The target is an Apea-like HEPN domain-containing protein from Alphaproteobacteria.

Target sequence: MKDNAAARLKFEALKEKQRQLRAGFPENFGLRVHRSISWIGRAEAEVNDPAAAFLFLWIAFNAAYADERDVRGEREAFAWFFGMLRDLDNDRRIYDAVWTRFPGPIRLFLENRFVFGPFWSRQNGIDGYEDWEQRFNAARRAFHGALMTRDTANILSMLFDRLYVLRNQLVHGGATWNSSTNRDQLRDGAGILGFLIPIIIDIMMDNSSADWGRPFYPVVEN

Starting minibinder: DINDLFKEFLRLLISGDPEDIVDFLSRFSKELGSEDKEEIIDILMFHFGLDIKAIIKFLKKLLKKADDDDAKKLIKIFIKFLESR

Here is the predicted structure of the unmutated complex.
Amino acid sequence: MKDNAAARLKFEALKEKQRQLRAGFPENFGLRVHRSISWIGRAEAEVNDPAAAFLFLWIAFNAAYADERDVRGEREAFAWFFGMLRDLDNDRRIYDAVWTRFPGPIRLFLENRFVFGPFWSRQNGIDGYEDWEQRFNAARRAFHGALMTRDTANILSMLFDRLYVLRNQLVHGGATWNSSTNRDQLRDGAGILGFLIPIIIDIMMDNSSADWGRPFYPVVEN
Amino acid sequence: DINDLFKEFLRLLISGDPEDIVDFLSRFSKELGSEDKEEIIDILMFHFGLDIKAIIKFLKKLLKKADDDDAKKLIKIFIKFLESR
């Protein structure tokens, strides 16, 4: 086992940091962090269910980035959020995760055609995707370019585009997916989210004065 | 285990059978505290991609199928909160 796997940031460390810092958190920020950490903890309990872990980690991510003022699509919100994270990553926590600690898993995931949207559009018979392989090769050239320049924000955006495809296959019951077909992708995706989402929350807690937006809904009563 | 409850709810949403979802809400309506209700809303927001109108439409469909008063009350609580946005 490599030391990097043993160094993954976990629920217990995030919860302890939250307790130490939360007196200084703005109310809406504190709610966002609290919800996200809670879902990270639930994902950790899913040692034998990668699909559940993946979905719980995606819910944790939604809690972190969702802004009630942003009514555009989820992908536009991703780009803004990753730009902000890059700008606030002054001690290189995300940079190190992407380029030093876990580049292999990220590269392997981005090379996988089964998490590439146009592949599934073609498999589902949607017109206009006969050229899916040309699109895939163009996407591969783009991420190889981002790898060569160590373009962290672009790599995260491309990575989350692939994770979003996998999430949509699970949520919308894609016609071409079953549990045996996507088992490897779910394990790999849950692993990637499992090391990235905690780091994202860790950076957010150190930058509670930044404009992270408002949670999408208030506390539900009785 | 509350984590198993949330996992079951996620799986019921993915399978899409409204009667199974109503049965779930009926069984657990009195056991859900305020934090648990927040988690159910989080799961709905995730499933519907933050589309509040779609969530409300879905909840109204569930309300029409509910026979149990406790399930109806819970669904109305969710609708009221989402509509107040």

Every structure and effect on binding here is a prediction model's informed guess, and none has been measured.

The first mutant changes R to E at position 85 of the binder and is predicted to bind about as well as the starting design, which remains the baseline. R85, the C-terminal residue, forms a salt bridge with target E68, hydrogen-bonds to the F216 backbone and rests against F216, Y217 and P218. Glutamate gives these up and puts a negative charge near E68, while binder K37 loses contact with target V220. The contacts do not explain why this costs so little.

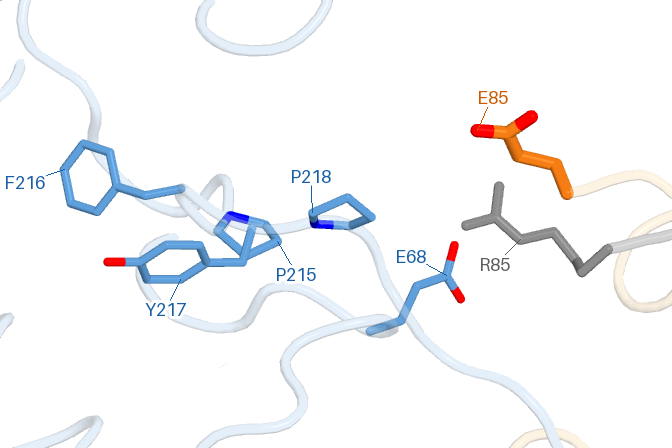
R to E at position 85, with the old side chain in gray, the new one in orange, and target E68 and P215 to P218 in blue. Dashes in these pictures mark polar contacts in a single prediction; the discussion ignores those that don't recur across predictions.

Substituting K to S at position 7, in helix 1, is expected to reduce affinity sharply. K7 makes salt bridges with target E46 and D49 and touches A52. Serine is short and neutral, so it probably cannot hold this acidic patch, and the mutant has no reliable placement on the target.

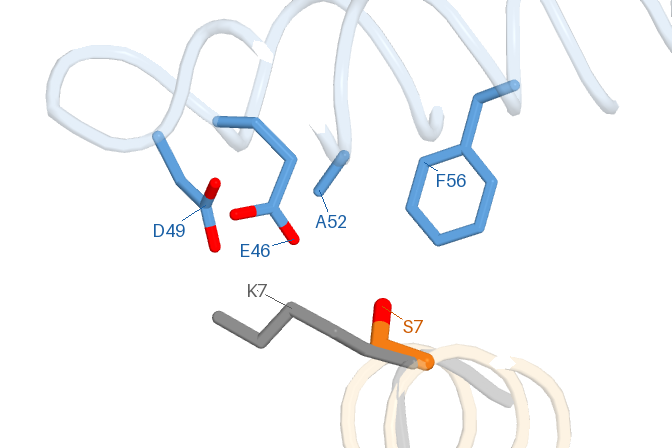
K to S at position 7, overlaid on the baseline pose beside target E46, D49, A52 and F56.

With I to P at position 43, the design is predicted to bind much worse. I43 lies in helix 3 against target W39, and no convincing complex emerges with proline. Lacking a backbone amide hydrogen, proline likely distorts the helix as well as disturbing this contact.

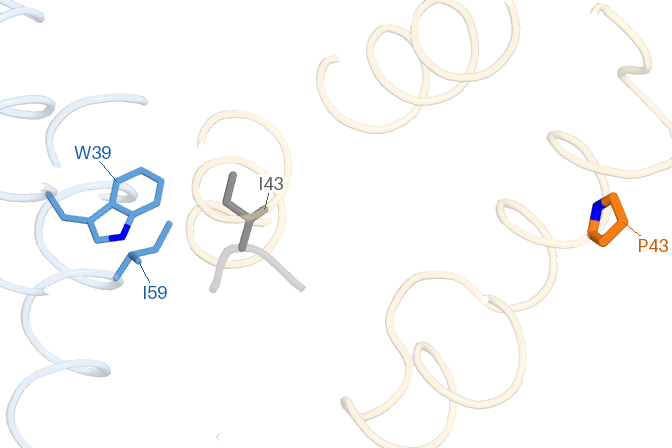
I to P at position 43, overlaid on the baseline pose beside target W39 and I59.

The mutant carrying F to T at position 46 is predicted to bind far more weakly. From helix 3, F46 reaches into a pocket formed by target L55, W58, I59, R167 and V171. The mutant's binding mode is uncertain. Small, polar threonine presumably fills this largely hydrophobic space poorly, and its β-branching is unfavorable in a helix.

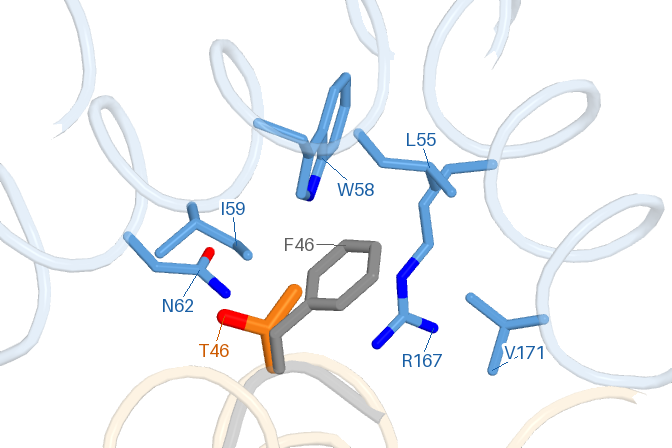
F to T at position 46, overlaid on the baseline pose among target L55, W58, I59, R167 and V171.

Changing I to E at position 41, also in helix 3, is predicted to be very harmful. Isoleucine offers a nonpolar surface to target Y217, whereas the mutant cannot be placed with confidence. A carboxylate may be costly to shield from water against that aromatic side chain.

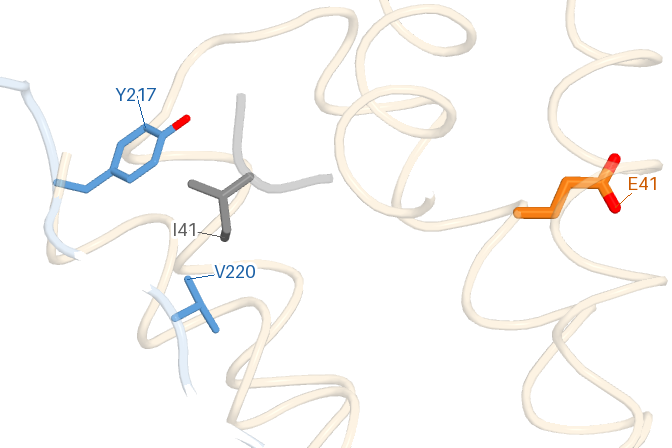
I to E at position 41, overlaid on the baseline pose beside target Y217 and V220.

The substitution H to R at position 47 is expected to reduce affinity. H47, in helix 3, leans on target V171, and with arginine the arrangement of the complex becomes doubtful. The longer, charged side chain may suit valine poorly or be repelled by nearby target R167.

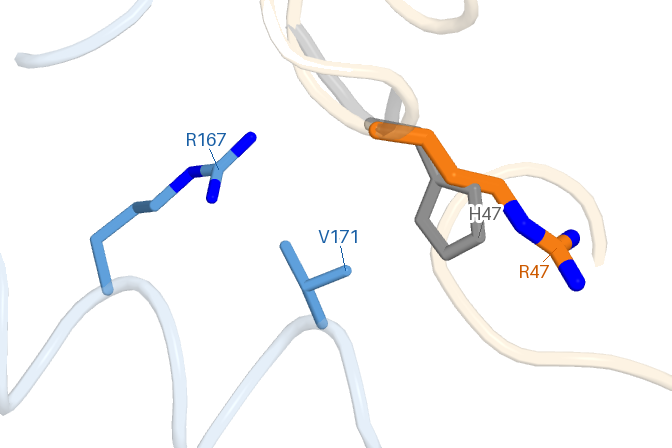
H to R at position 47, with target R167 and V171.

A mutant with K to D at position 7 is predicted to bind much more weakly. No dependable pose is found, but aspartate would bring a negative charge to where lysine pairs with target E46 and D49. Together with the serine mutant, this suggests that the site needs a positive partner and that merely avoiding repulsion is insufficient.

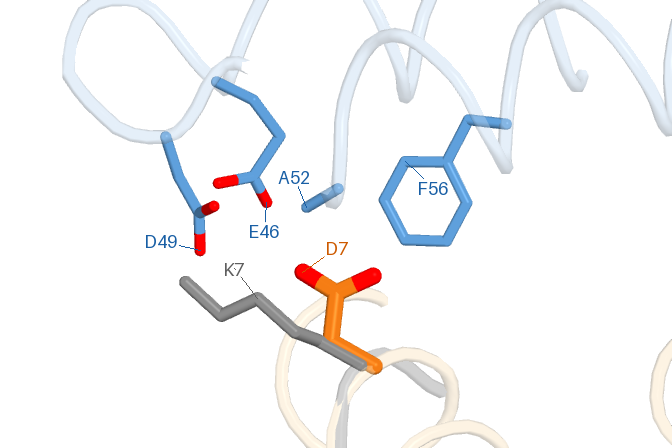
K to D at position 7, overlaid on the baseline pose beside target E46, D49, A52 and F56.

For L to H at position 10, the prediction is much worse binding. L10 extends from helix 1 onto target L55 and F56. Histidine leaves the binding mode unresolved, plausibly because its polar ring is a poor match for this oily surface.

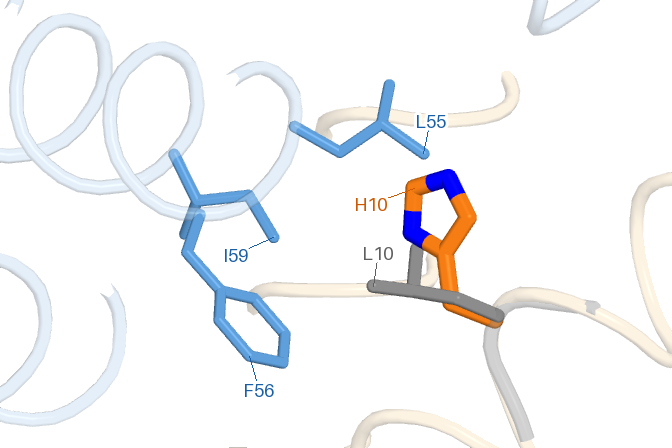
L to H at position 10, overlaid on the baseline pose beside target L55, F56 and I59.

The mutant carrying F to L at position 46 is predicted to bind far more tightly, and it becomes the baseline. Leucine keeps the contacts with target L55, W58, I59 and R167, including the backbone hydrogen bond to R167, and gives up V171. Elsewhere, binder N3 gains a hydrogen bond to the target R42 backbone, binder D42 meets target I59, and binder R85 leaves target Y217. Unlike threonine, leucine is fully hydrophobic and favors helices, and being smaller than phenylalanine it may let the binder settle more snugly.

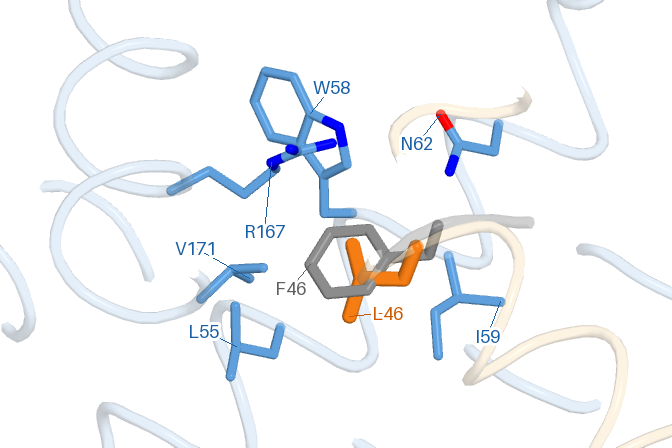
F to L at position 46, among target L55, W58, I59, R167 and V171.

On this baseline, L to D at position 10 is expected to reduce affinity greatly. L10 now only grazes target L55 and F56, yet the aspartate mutant has no trustworthy pose. Even a light contact can exclude water, which would make a charge here expensive.

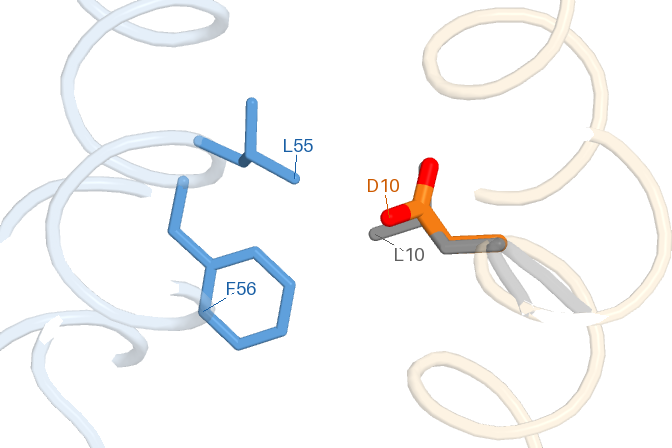
L to D at position 10, overlaid on the baseline pose beside target L55 and F56.

Switching E to K at position 38 is predicted to be strongly harmful. E38, in helix 3, forms a salt bridge with target R35, lies against V220 and hydrogen-bonds to its backbone. The mutant's placement is unclear, but lysine would probably repel R35.

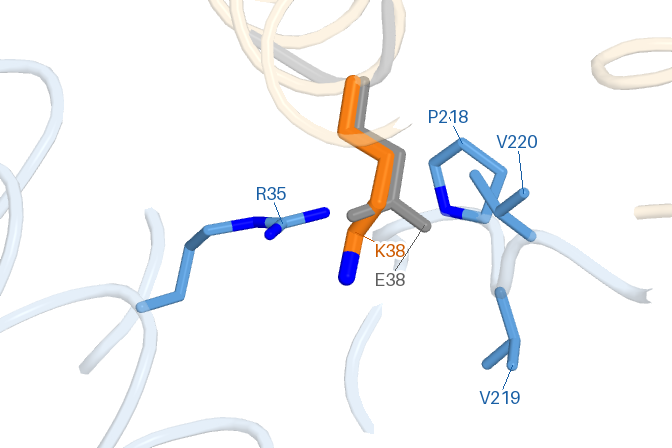
E to K at position 38, overlaid on the baseline pose beside target R35, P218, V219 and V220.

Repeated with L46 in place, L to H at position 10 is again predicted to bind much worse. Although leucine only brushes target L55 and F56 in this baseline, histidine yields no well-defined complex. The substitutions at this position all point toward a need for a nonpolar side chain.

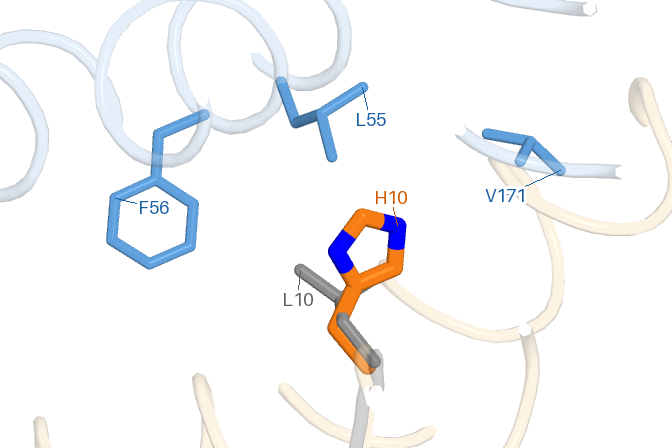
L to H at position 10, overlaid on the baseline pose beside target L55, F56 and V171.

With L to E at position 50, the design is predicted to bind far more weakly. L50 sits in the loop after helix 3 and contacts target N62 and F216, of which glutamate keeps only F216. Binder E38 and D42 also lose their packing against target R35 and Y217, respectively, though binder R85 regains Y217. A charge beside the F216 ring is probably unfavorable and may unsettle the neighboring helix.

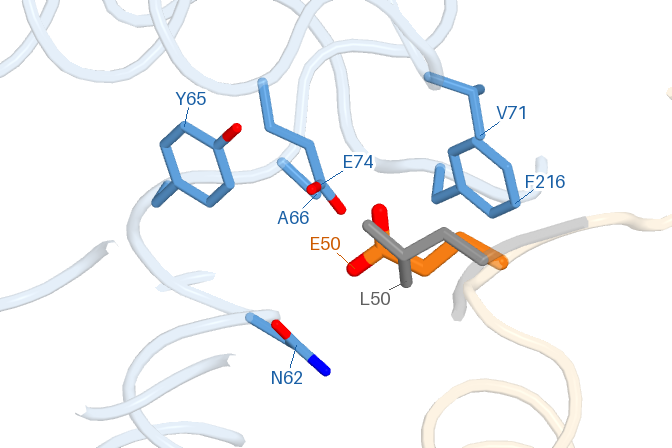
L to E at position 50, with target N62, Y65, A66, V71, E74 and F216.

The substitution D to N at position 42 is expected to cause a large drop in affinity. In the baseline, this helix 3 aspartate forms a salt bridge with target R35, hydrogen-bonds to W39 and nestles among W39, I59 and Y217. Asparagine has almost the same shape yet gives no reliable pose, suggesting that the negative charge itself matters.

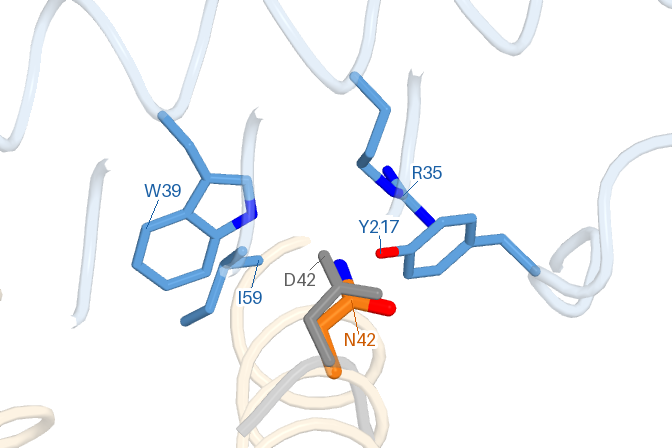
D to N at position 42, overlaid on the baseline pose among target R35, W39, I59 and Y217.

Changing R to W at position 11, in helix 1, is expected to enhance affinity, and this mutant becomes the baseline. It trades a salt bridge with target D49 for packing against target W177. Binder E38 exchanges its salt bridge to target R35 for a backbone hydrogen bond, and binder E39 gains packing against target R42. The aromatic contact likely outweighs the lost charge pair, especially as binder K7 still partners D49.

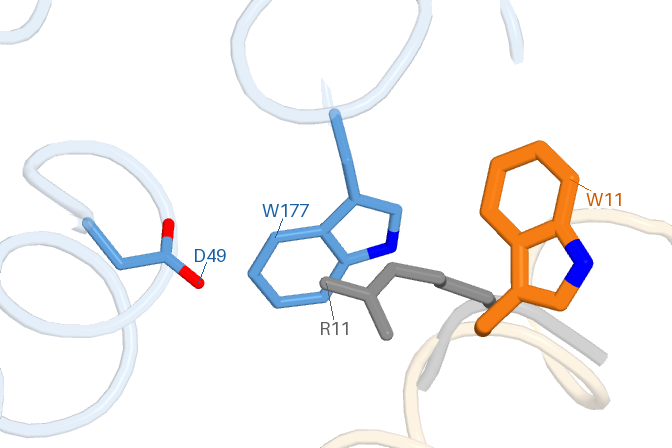
R to W at position 11, with target D49 and W177.

Substituting F to L at position 78, in helix 5, is predicted to be harmless but no real help, so the baseline keeps F78. Neither side chain makes a consistent contact with the target, which fits the lack of change.

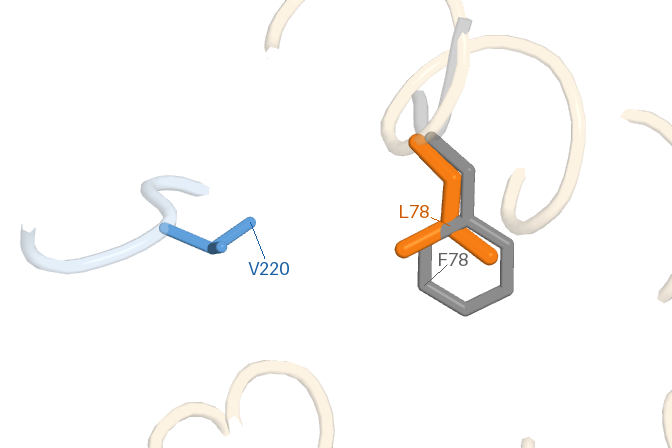
F to L at position 78, with target V220.

The best design combines F to L at position 46 with R to W at position 11. It is predicted to bind far better than the starting design, with a confidently modelled interface.

Final sequence: DINDLFKEFLWLLISGDPEDIVDFLSRFSKELGSEDKEEIIDILMLHFGLDIKAIIKFLKKLLKKADDDDAKKLIKIFIKFLESR

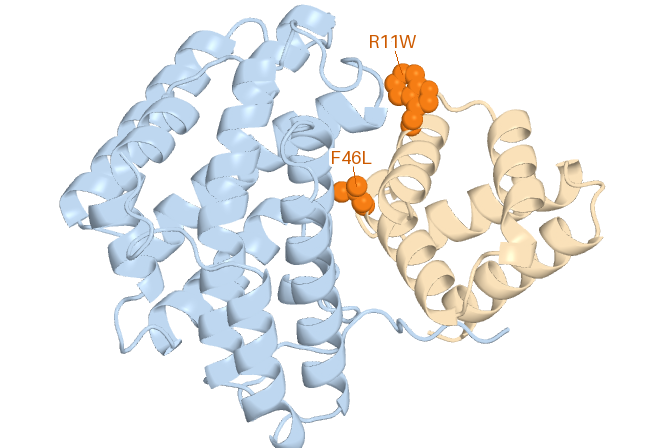
The final complex, with the target in pale blue, the binder in pale orange, and the substituted side chains W11 and L46 as orange spheres.

The predictions favor a binder whose helices 1 and 3 cover the target's hydrophobic surface while matching the charges around it. At position 46, leucine suits the pocket of target L55, W58 and I59 better than phenylalanine, and threonine suits it poorly. Leucine is also favored at position 10, against target L55 and F56, and at position 50, against target F216. Tryptophan at position 11 extends the coverage to target W177. The preferred charges are positive at position 7, facing target E46 and D49, and negative at positions 38 and 42, near target R35.

The predictions also favor keeping binder I43 against target W39 and binder H47 against target V171. They argue against polar or charged replacements at positions 10, 41, 46 and 50, proline within helix 3, arginine at position 47, loss of the charge at positions 7 and 42, and its reversal at position 38. Positions 78 and 85 each tolerate the one substitution tried, and position 85 shows that a residue with many modelled contacts can still matter little to predicted affinity.